Biochemist: Which surface of the target, an acyl carrier protein from Kitasatospora, does this nanobody cover? Here are the sequences.

Target: MSDRTAVATAPQTTEQIRGWLLDRVAHYLGRPSADLAGHLPLSGYGRESVYTFALCADIERVLRVPVHPTVIWNIDTVDGLAAYLGFRSARR

Starting binder: QVQLQESGGGLVQAGGSLRLSCAASGNTSSILVRGWYRQAPGKEREFVAAIFNTGKPFYADSVKGRFTISRDNAKNTVYLQMNSLKPEDTAVYYCASTPNIYWGQGTQVTVSS

Predicted complex (target, then binder):
């Protein structure tokens, strides 16, 4: 076993970002992540006042991408948001 | 596999306009986001604009009101209309797509004073 405190690694690929987002949204909703699907509208889970600002803060803290809440609202799916954040985080 | 081909770059005087194109070929049905980054010599790359497969656009604050991103689904092409160009807009402009990340080759835009 490697010793130590493992350093948490920020998600880097679009698929890692997608999984991370599902986990974050599940946490805010108090539901198992298995109940969520990345293609379904976030608005269908009660997205508004519960977690939008918290999610934006998590995205900026973890992915270093500043995101205004209107981005969450206009994209409205985890799959779309992961693709957007993958685009914003892409390295050439 | 997706290929992205940029065109439309060139030399233009400040205040002028250019339109960049990014044509996509290959398995384009999986693309959710296309857009543009730019990189000036000695600087980090900078997000410019992105457009979703739904048509929703997003812009960097530095280009908002001057640049317009749009798409033509029949041609699998995304456009960046750049108006009121400034010397600060000089860069290589790259098209990119996600969730699987693909990059174009880049097209030079040079804005002279």

Structural biologist: Mainly the C-terminal helix and tail, from about G80 to R92, along with target residues T14, V71, N74 and I75. The binder uses all three CDRs and part of its framework. Numbering runs sequentially along each chain, without an antibody scheme. All structures and outcomes here are computed, so they are plausible but unverified by measurement.

Biochemist: Does P99→K, in the binder's CDR3, weaken or strengthen the association?

Structural biologist: It is predicted to weaken it greatly, so the starting design remains the reference, the best so far, on which each trial builds. Proline rests against target T14 and A83, and its backbone hydrogen-bonds to T14. With lysine, the binder has no reliable placement. The loop may need proline's rigidity.

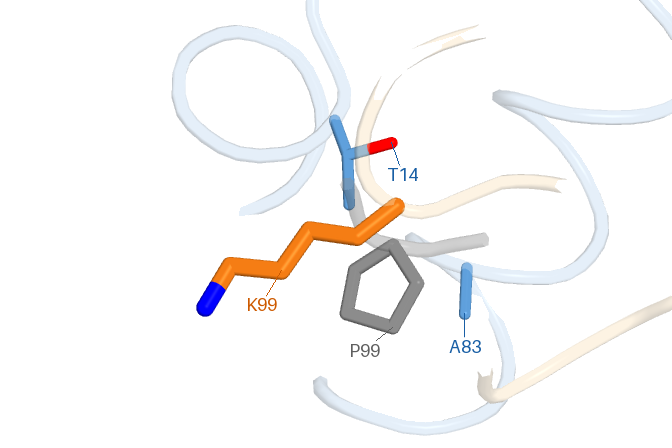
P99→K is shown with the old side chain in gray, the new one in orange, and target T14 and A83 in blue. Only one of the repeated predictions is pictured each time, with dashes for its possible hydrogen bonds; a bond that most other predictions lack is treated as absent in the text.

Biochemist: Can G35→K, in CDR1, be regarded as beneficial?

Structural biologist: No, it is predicted to be very detrimental. The glycine only grazes target F87, and the variant has no convincing binding mode. I infer that a long, charged side chain fits poorly beside that ring.

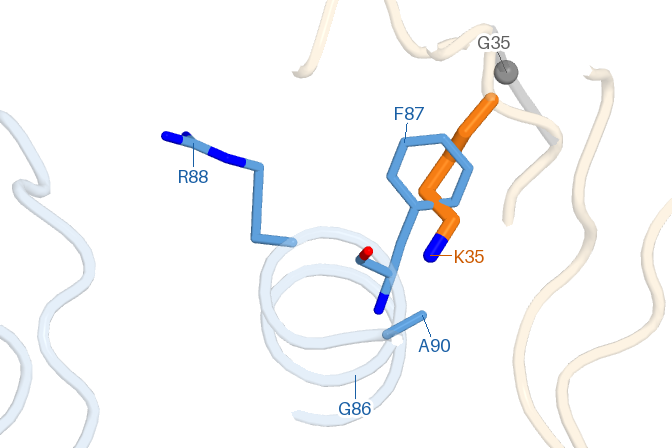
G35→K is laid onto the earlier design's pose near target G86, F87, R88 and A90.

Biochemist: Is the I101→L variant, changed in CDR3, a weaker or stronger partner?

Structural biologist: Stronger, the prediction suggests, and it becomes the reference. Both side chains lie against target A90, so the contacts don't explain the gain. Leucine's different branching may fit more comfortably.

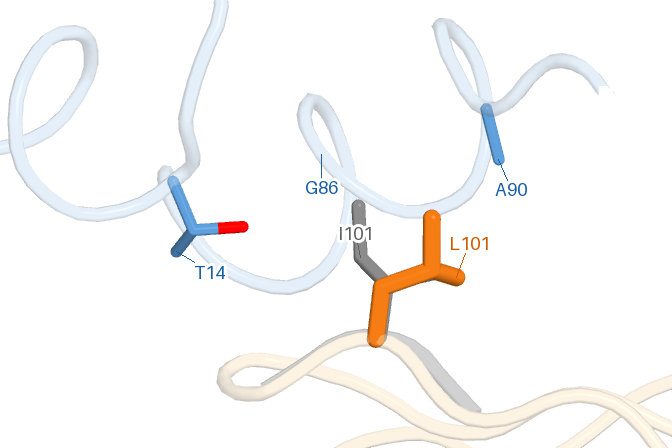
I101→L is shown with target T14, G86 and A90.

Biochemist: What does T98→A, in the same loop, do to the association?

Structural biologist: It weakens it sharply in the model. Threonine hydrogen-bonds to the backbone of target A83 while touching A83 and F87. Alanine lacks the hydroxyl for that bond, and no dependable complex emerges.

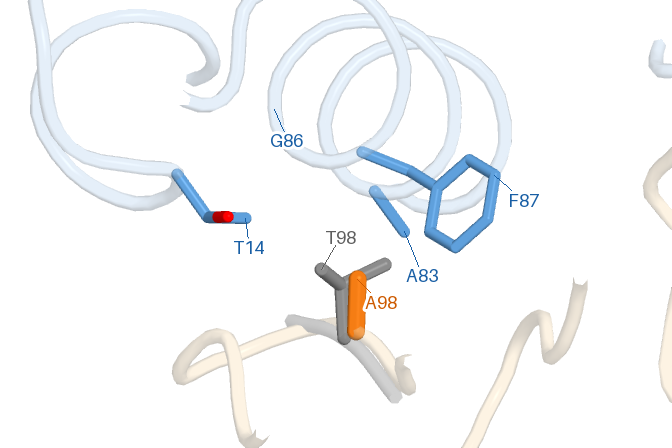
T98→A is shown with target T14, A83, G86 and F87.

Biochemist: Does P99→L help engage the target?

Structural biologist: No, it is expected to do serious harm. Proline's contacts with target T14 and A83 give way to an uncertain placement. Since leucine is uncharged, lysine's charge is probably not the whole problem at this position.

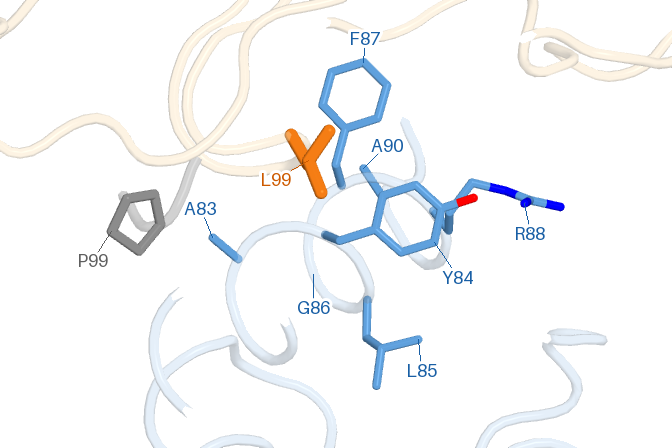
P99→L is overlaid on the earlier design's pose beside the target stretch from A83 to A90.

Biochemist: Is the T98→E variant a weaker or stronger partner?

Structural biologist: Much weaker, by prediction, and it cannot be placed with confidence. Glutamate is longer than threonine and, when charged, cannot donate a hydrogen bond to the backbone of target A83, which may be why.

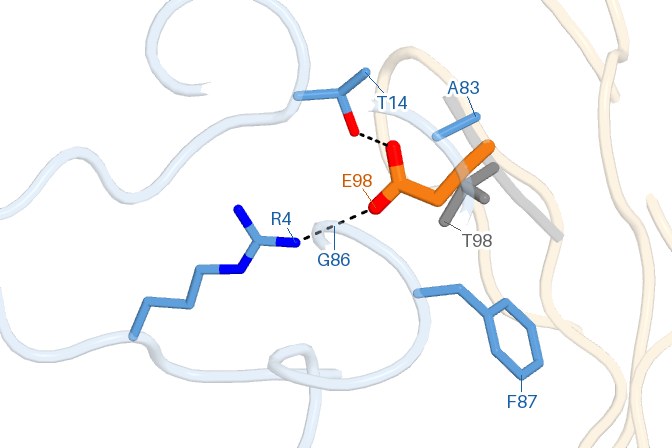
T98→E is shown with target R4, T14, A83 and F87.

Biochemist: Does P99→I loosen or tighten the association?

Structural biologist: The modelled association is far looser. Nothing well defined replaces proline's fit against target T14 and A83. Like lysine and leucine, isoleucine lacks the ring that restrains the backbone, again suggesting that loop shape matters.

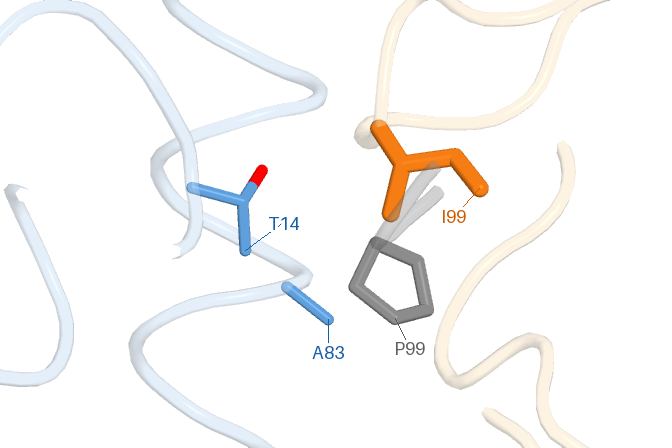
P99→I is laid onto the earlier design's pose next to target T14 and A83.

Biochemist: Is F58→H, in CDR2, beneficial?

Structural biologist: No, it is computed to be detrimental. Phenylalanine covers target V71, I75 and Y84. Histidine keeps Y84 and hydrogen-bonds to it, but gives up the two aliphatic residues. Elsewhere, binder V33 gains target Y84 and binder F52 loses target G80. The polar bond seems a poor exchange for hydrophobic coverage.

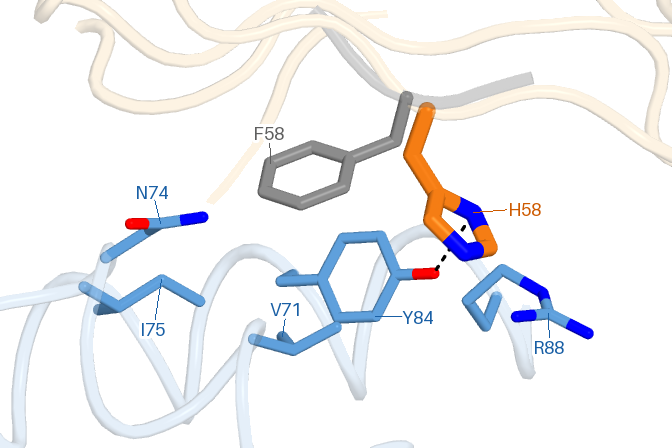
F58→H is shown with target V71, N74, I75 and Y84.

Biochemist: Does F52→L, also in CDR2, make a weaker or stronger partner?

Structural biologist: A stronger one in the prediction, so it joins I101→L in the reference. Phenylalanine touches target I75, G80 and Y84. Leucine keeps only I75, while binder V33 picks up target Y84. Perhaps the smaller hydrophobic side chain lets its neighbors settle against the helix.

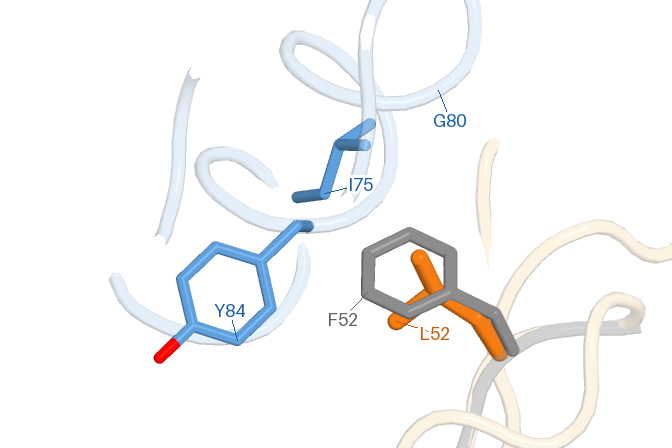
F52→L is shown with target I75, G80 and Y84.

Biochemist: On this new reference, does T98→A weaken or strengthen binding?

Structural biologist: Predicted binding again weakens greatly. This time alanine still sits against target A83 and F87, but the hydrogen bond to the A83 backbone is gone, as is the one between binder P99 and target T14. Nonpolar contact alone appears insufficient here.

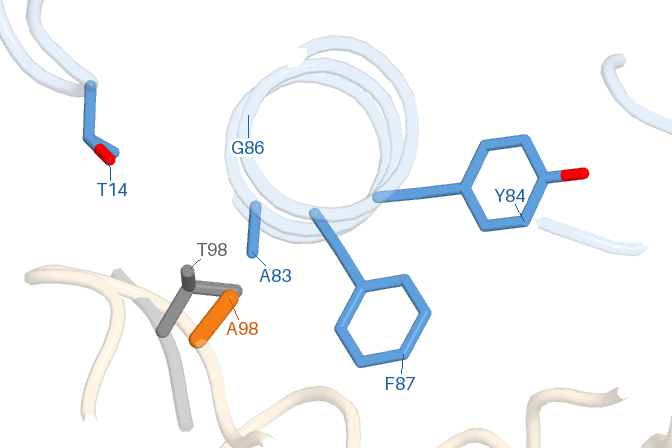
T98→A is shown with target T14, A83, Y84 and F87.

Biochemist: Are V33→L in CDR1, P57→T in CDR2 and T98→A beneficial together?

Structural biologist: No, the set is predicted to be detrimental and is dropped. Binder L33 keeps target Y84 and F87 but loses A83. Binder A98 touches only target A83, without the hydrogen bond, and position 57 makes no lasting contact either way. Binder F58 gains target N74, while binder L101 loses target A90. T98→A is the natural suspect, given its effect alone.

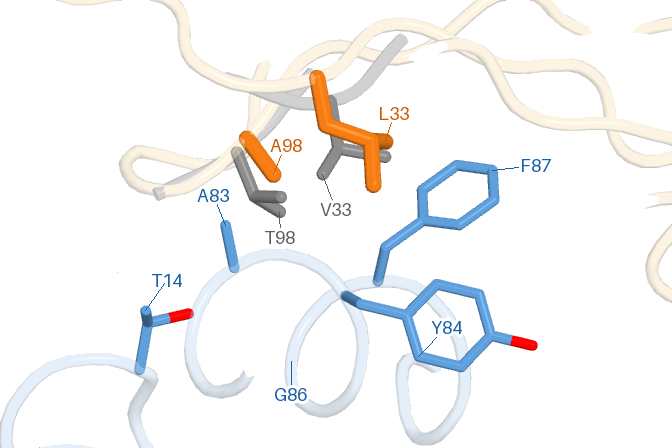
V33→L and T98→A are shown with target T14, A83, Y84 and F87.

Biochemist: Is the G35→T variant a weaker or stronger partner?

Structural biologist: Far weaker, it appears from the model. Where glycine just brushes target F87, threonine leaves the binder without a settled position. Even a modest, neutral side chain may be too much.

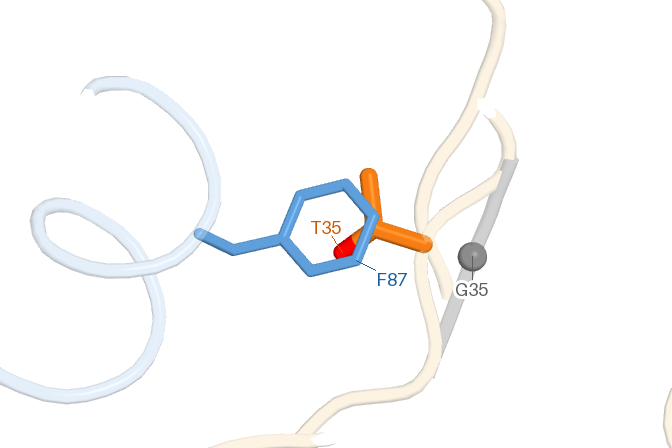
G35→T is overlaid on the earlier design's pose beside target F87.

Biochemist: Which way does T98→M move the association?

Structural biologist: Toward much weaker predicted binding. Methionine retains target A83 and F87 and reaches G86 too, but forfeits the bond to the A83 backbone. The added surface apparently cannot replace the hydroxyl.

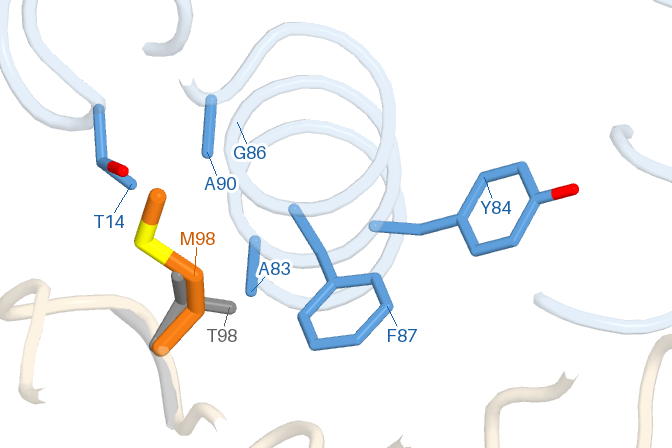
T98→M is shown with target A83, G86, F87 and their neighbors.

Biochemist: Can V33→T be counted as beneficial?

Structural biologist: No, it is predicted to be about neutral, and valine stays. Valine touches target A83, Y84 and F87, whereas threonine keeps F87 and hydrogen-bonds to the A83 backbone. Binder L52 gains target A83 and Y84, and binder K56 trades packing against target N74 for a bond to its backbone. However, binder T98 and P99 lose their hydrogen bonds. The gains may offset those losses.

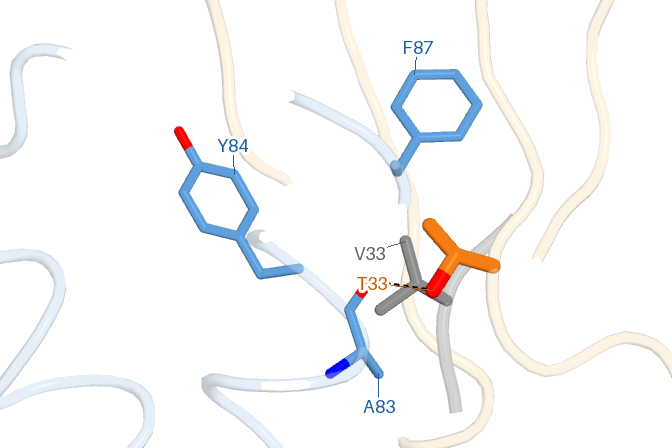
V33→T is shown with target A83, Y84 and F87.

Biochemist: Does combining V33→L with K56→P and P57→T in CDR2 give a weaker or stronger partner?

Structural biologist: Stronger, as modelled, and all three mutations enter the reference. Leucine meets target A83, Y84 and F87, as valine does. Binder P56 only skims target N74, where lysine lies against it, and position 57 still has no stable contact. Binder L52 gains target G80, and binder P99 loses target A83. These contacts offer no clear explanation, and this trial cannot credit any one mutation.

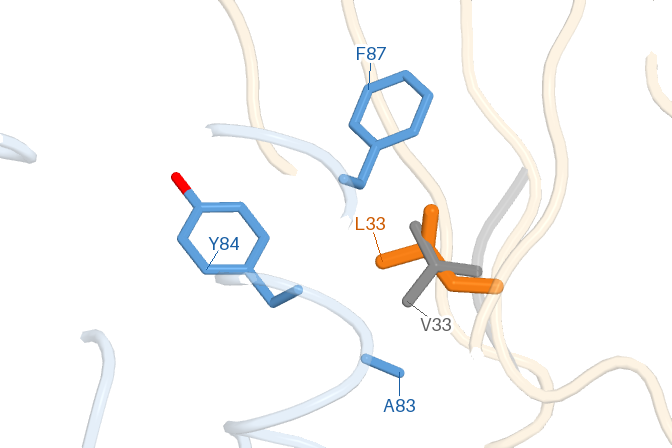
V33→L is shown with target A83, Y84 and F87.

Biochemist: Does G35→P weaken or strengthen the association?

Structural biologist: It is expected to weaken it severely. Glycine's light touch on target F87 gives way to no trustworthy arrangement, as with lysine and threonine. The site probably needs glycine's small size or backbone freedom.

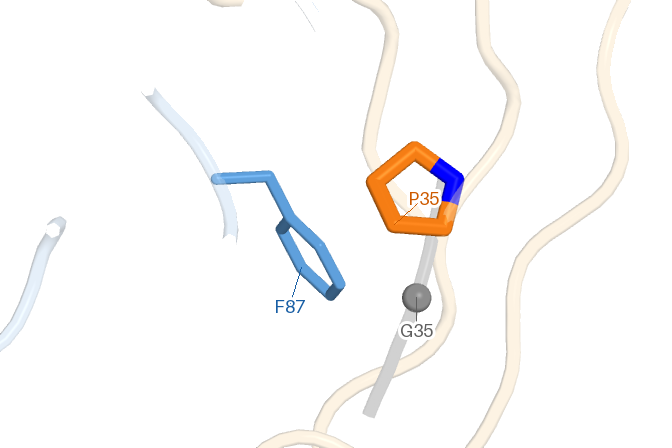
G35→P is shown with target F87.

Biochemist: Is T98→Y good for engagement?

Structural biologist: No, the computed effect is very harmful. Tyrosine hydrogen-bonds to target T14 and touches T14, G86 and F87, but abandons A83. Binder P99 loses its bond to target T14, and binder R45 loses its bond to target A90 and its contact with R91. The bulky ring may shift the interface.

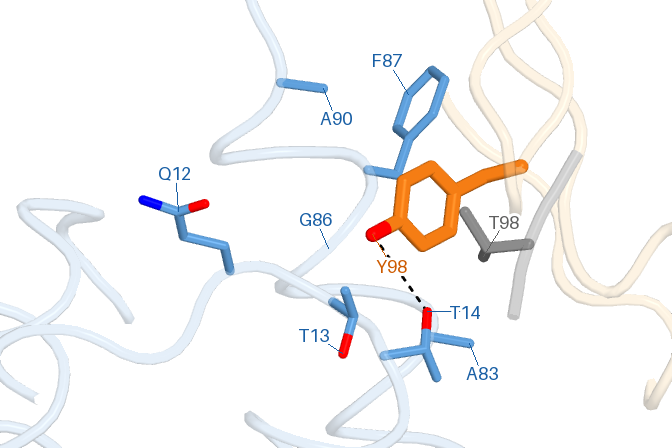
T98→Y is shown with target T14, A83, G86, F87 and nearby residues.

Biochemist: Does the reversal L33→V make a weaker or stronger partner?

Structural biologist: Apparently neither, in the prediction, so leucine stays. Both residues reach target A83, Y84 and F87. Binder L52 swaps target G80 for Y84, and binder P56 and P99 gain target N74 and A83, respectively. This suggests that the triple mutation's benefit comes from K56→P, P57→T or both, perhaps through loop shape.

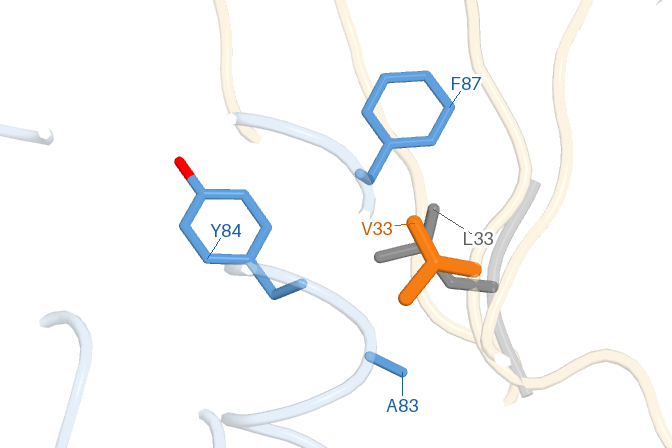
L33→V is shown with target A83, Y84 and F87.

Biochemist: Does L32→F, in CDR1, weaken or strengthen binding?

Structural biologist: It greatly weakens the modelled binding. Leucine lies against target D79 and A83, while phenylalanine keeps A83 and exchanges D79 for G80. The ring may sit awkwardly on the helix, though that small shift hardly explains so large a loss.

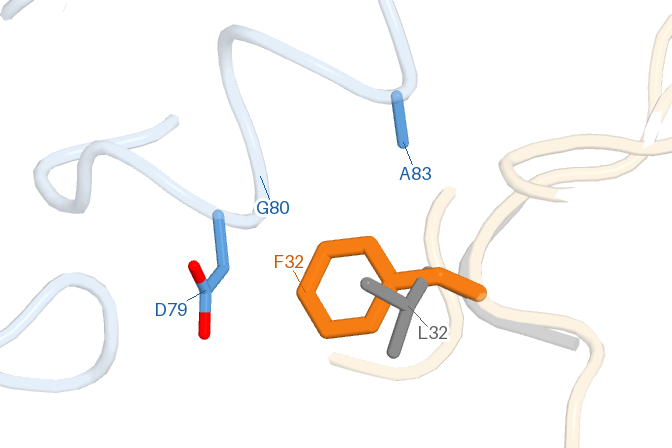
L32→F is shown with target D79, G80 and A83.

Biochemist: Which design is best overall?

Structural biologist: The one carrying V33→L, F52→L, K56→P, P57→T and I101→L. It is predicted to be a far better partner than the starting binder, with a confidently modelled interface.

Its sequence: QVQLQESGGGLVQAGGSLRLSCAASGNTSSILLRGWYRQAPGKEREFVAAILNTGPTFYADSVKGRFTISRDNAKNTVYLQMNSLKPEDTAVYYCASTPNLYWGQGTQVTVSS

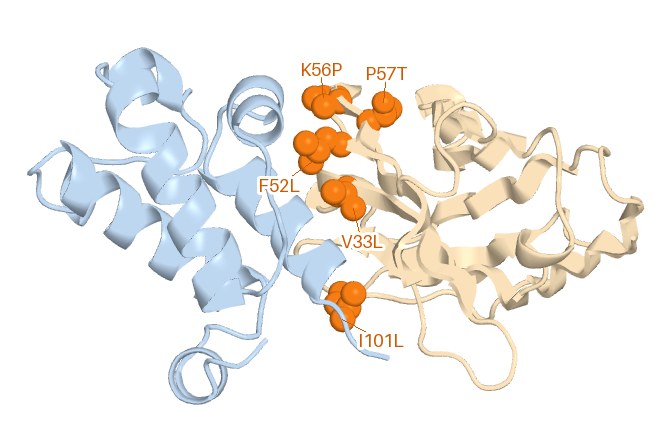
The final complex is shown with the target in pale blue, the binder in pale orange, and side chains that differ from the start as orange spheres.

Biochemist: So what does this target want from a binder?

Structural biologist: The predictions favor a close, largely hydrophobic fit along its last helix, secured by hydrogen bonds to its backbone. Binder Y37, F47, A50 and A96 surround target F87, while binder R45, Y94 and W103 meet the tail, though no trial tests those positions.

In the binder's CDR3, they favor threonine at 98 to bond to target A83, proline at 99 beside target T14, and leucine at 101 against target A90. In CDR2, they favor leucine at 52, phenylalanine at 58 over the hydrophobic patch, and the P56 and T57 pair. In CDR1, they favor leucine at 32 and glycine at 35, while 33 accepts valine, leucine or threonine.

They argue against replacing binder G35, T98 or P99, against histidine at 58, and against phenylalanine at 32 or 52. On this surface, a side chain that touches more of the target does not necessarily improve predicted binding.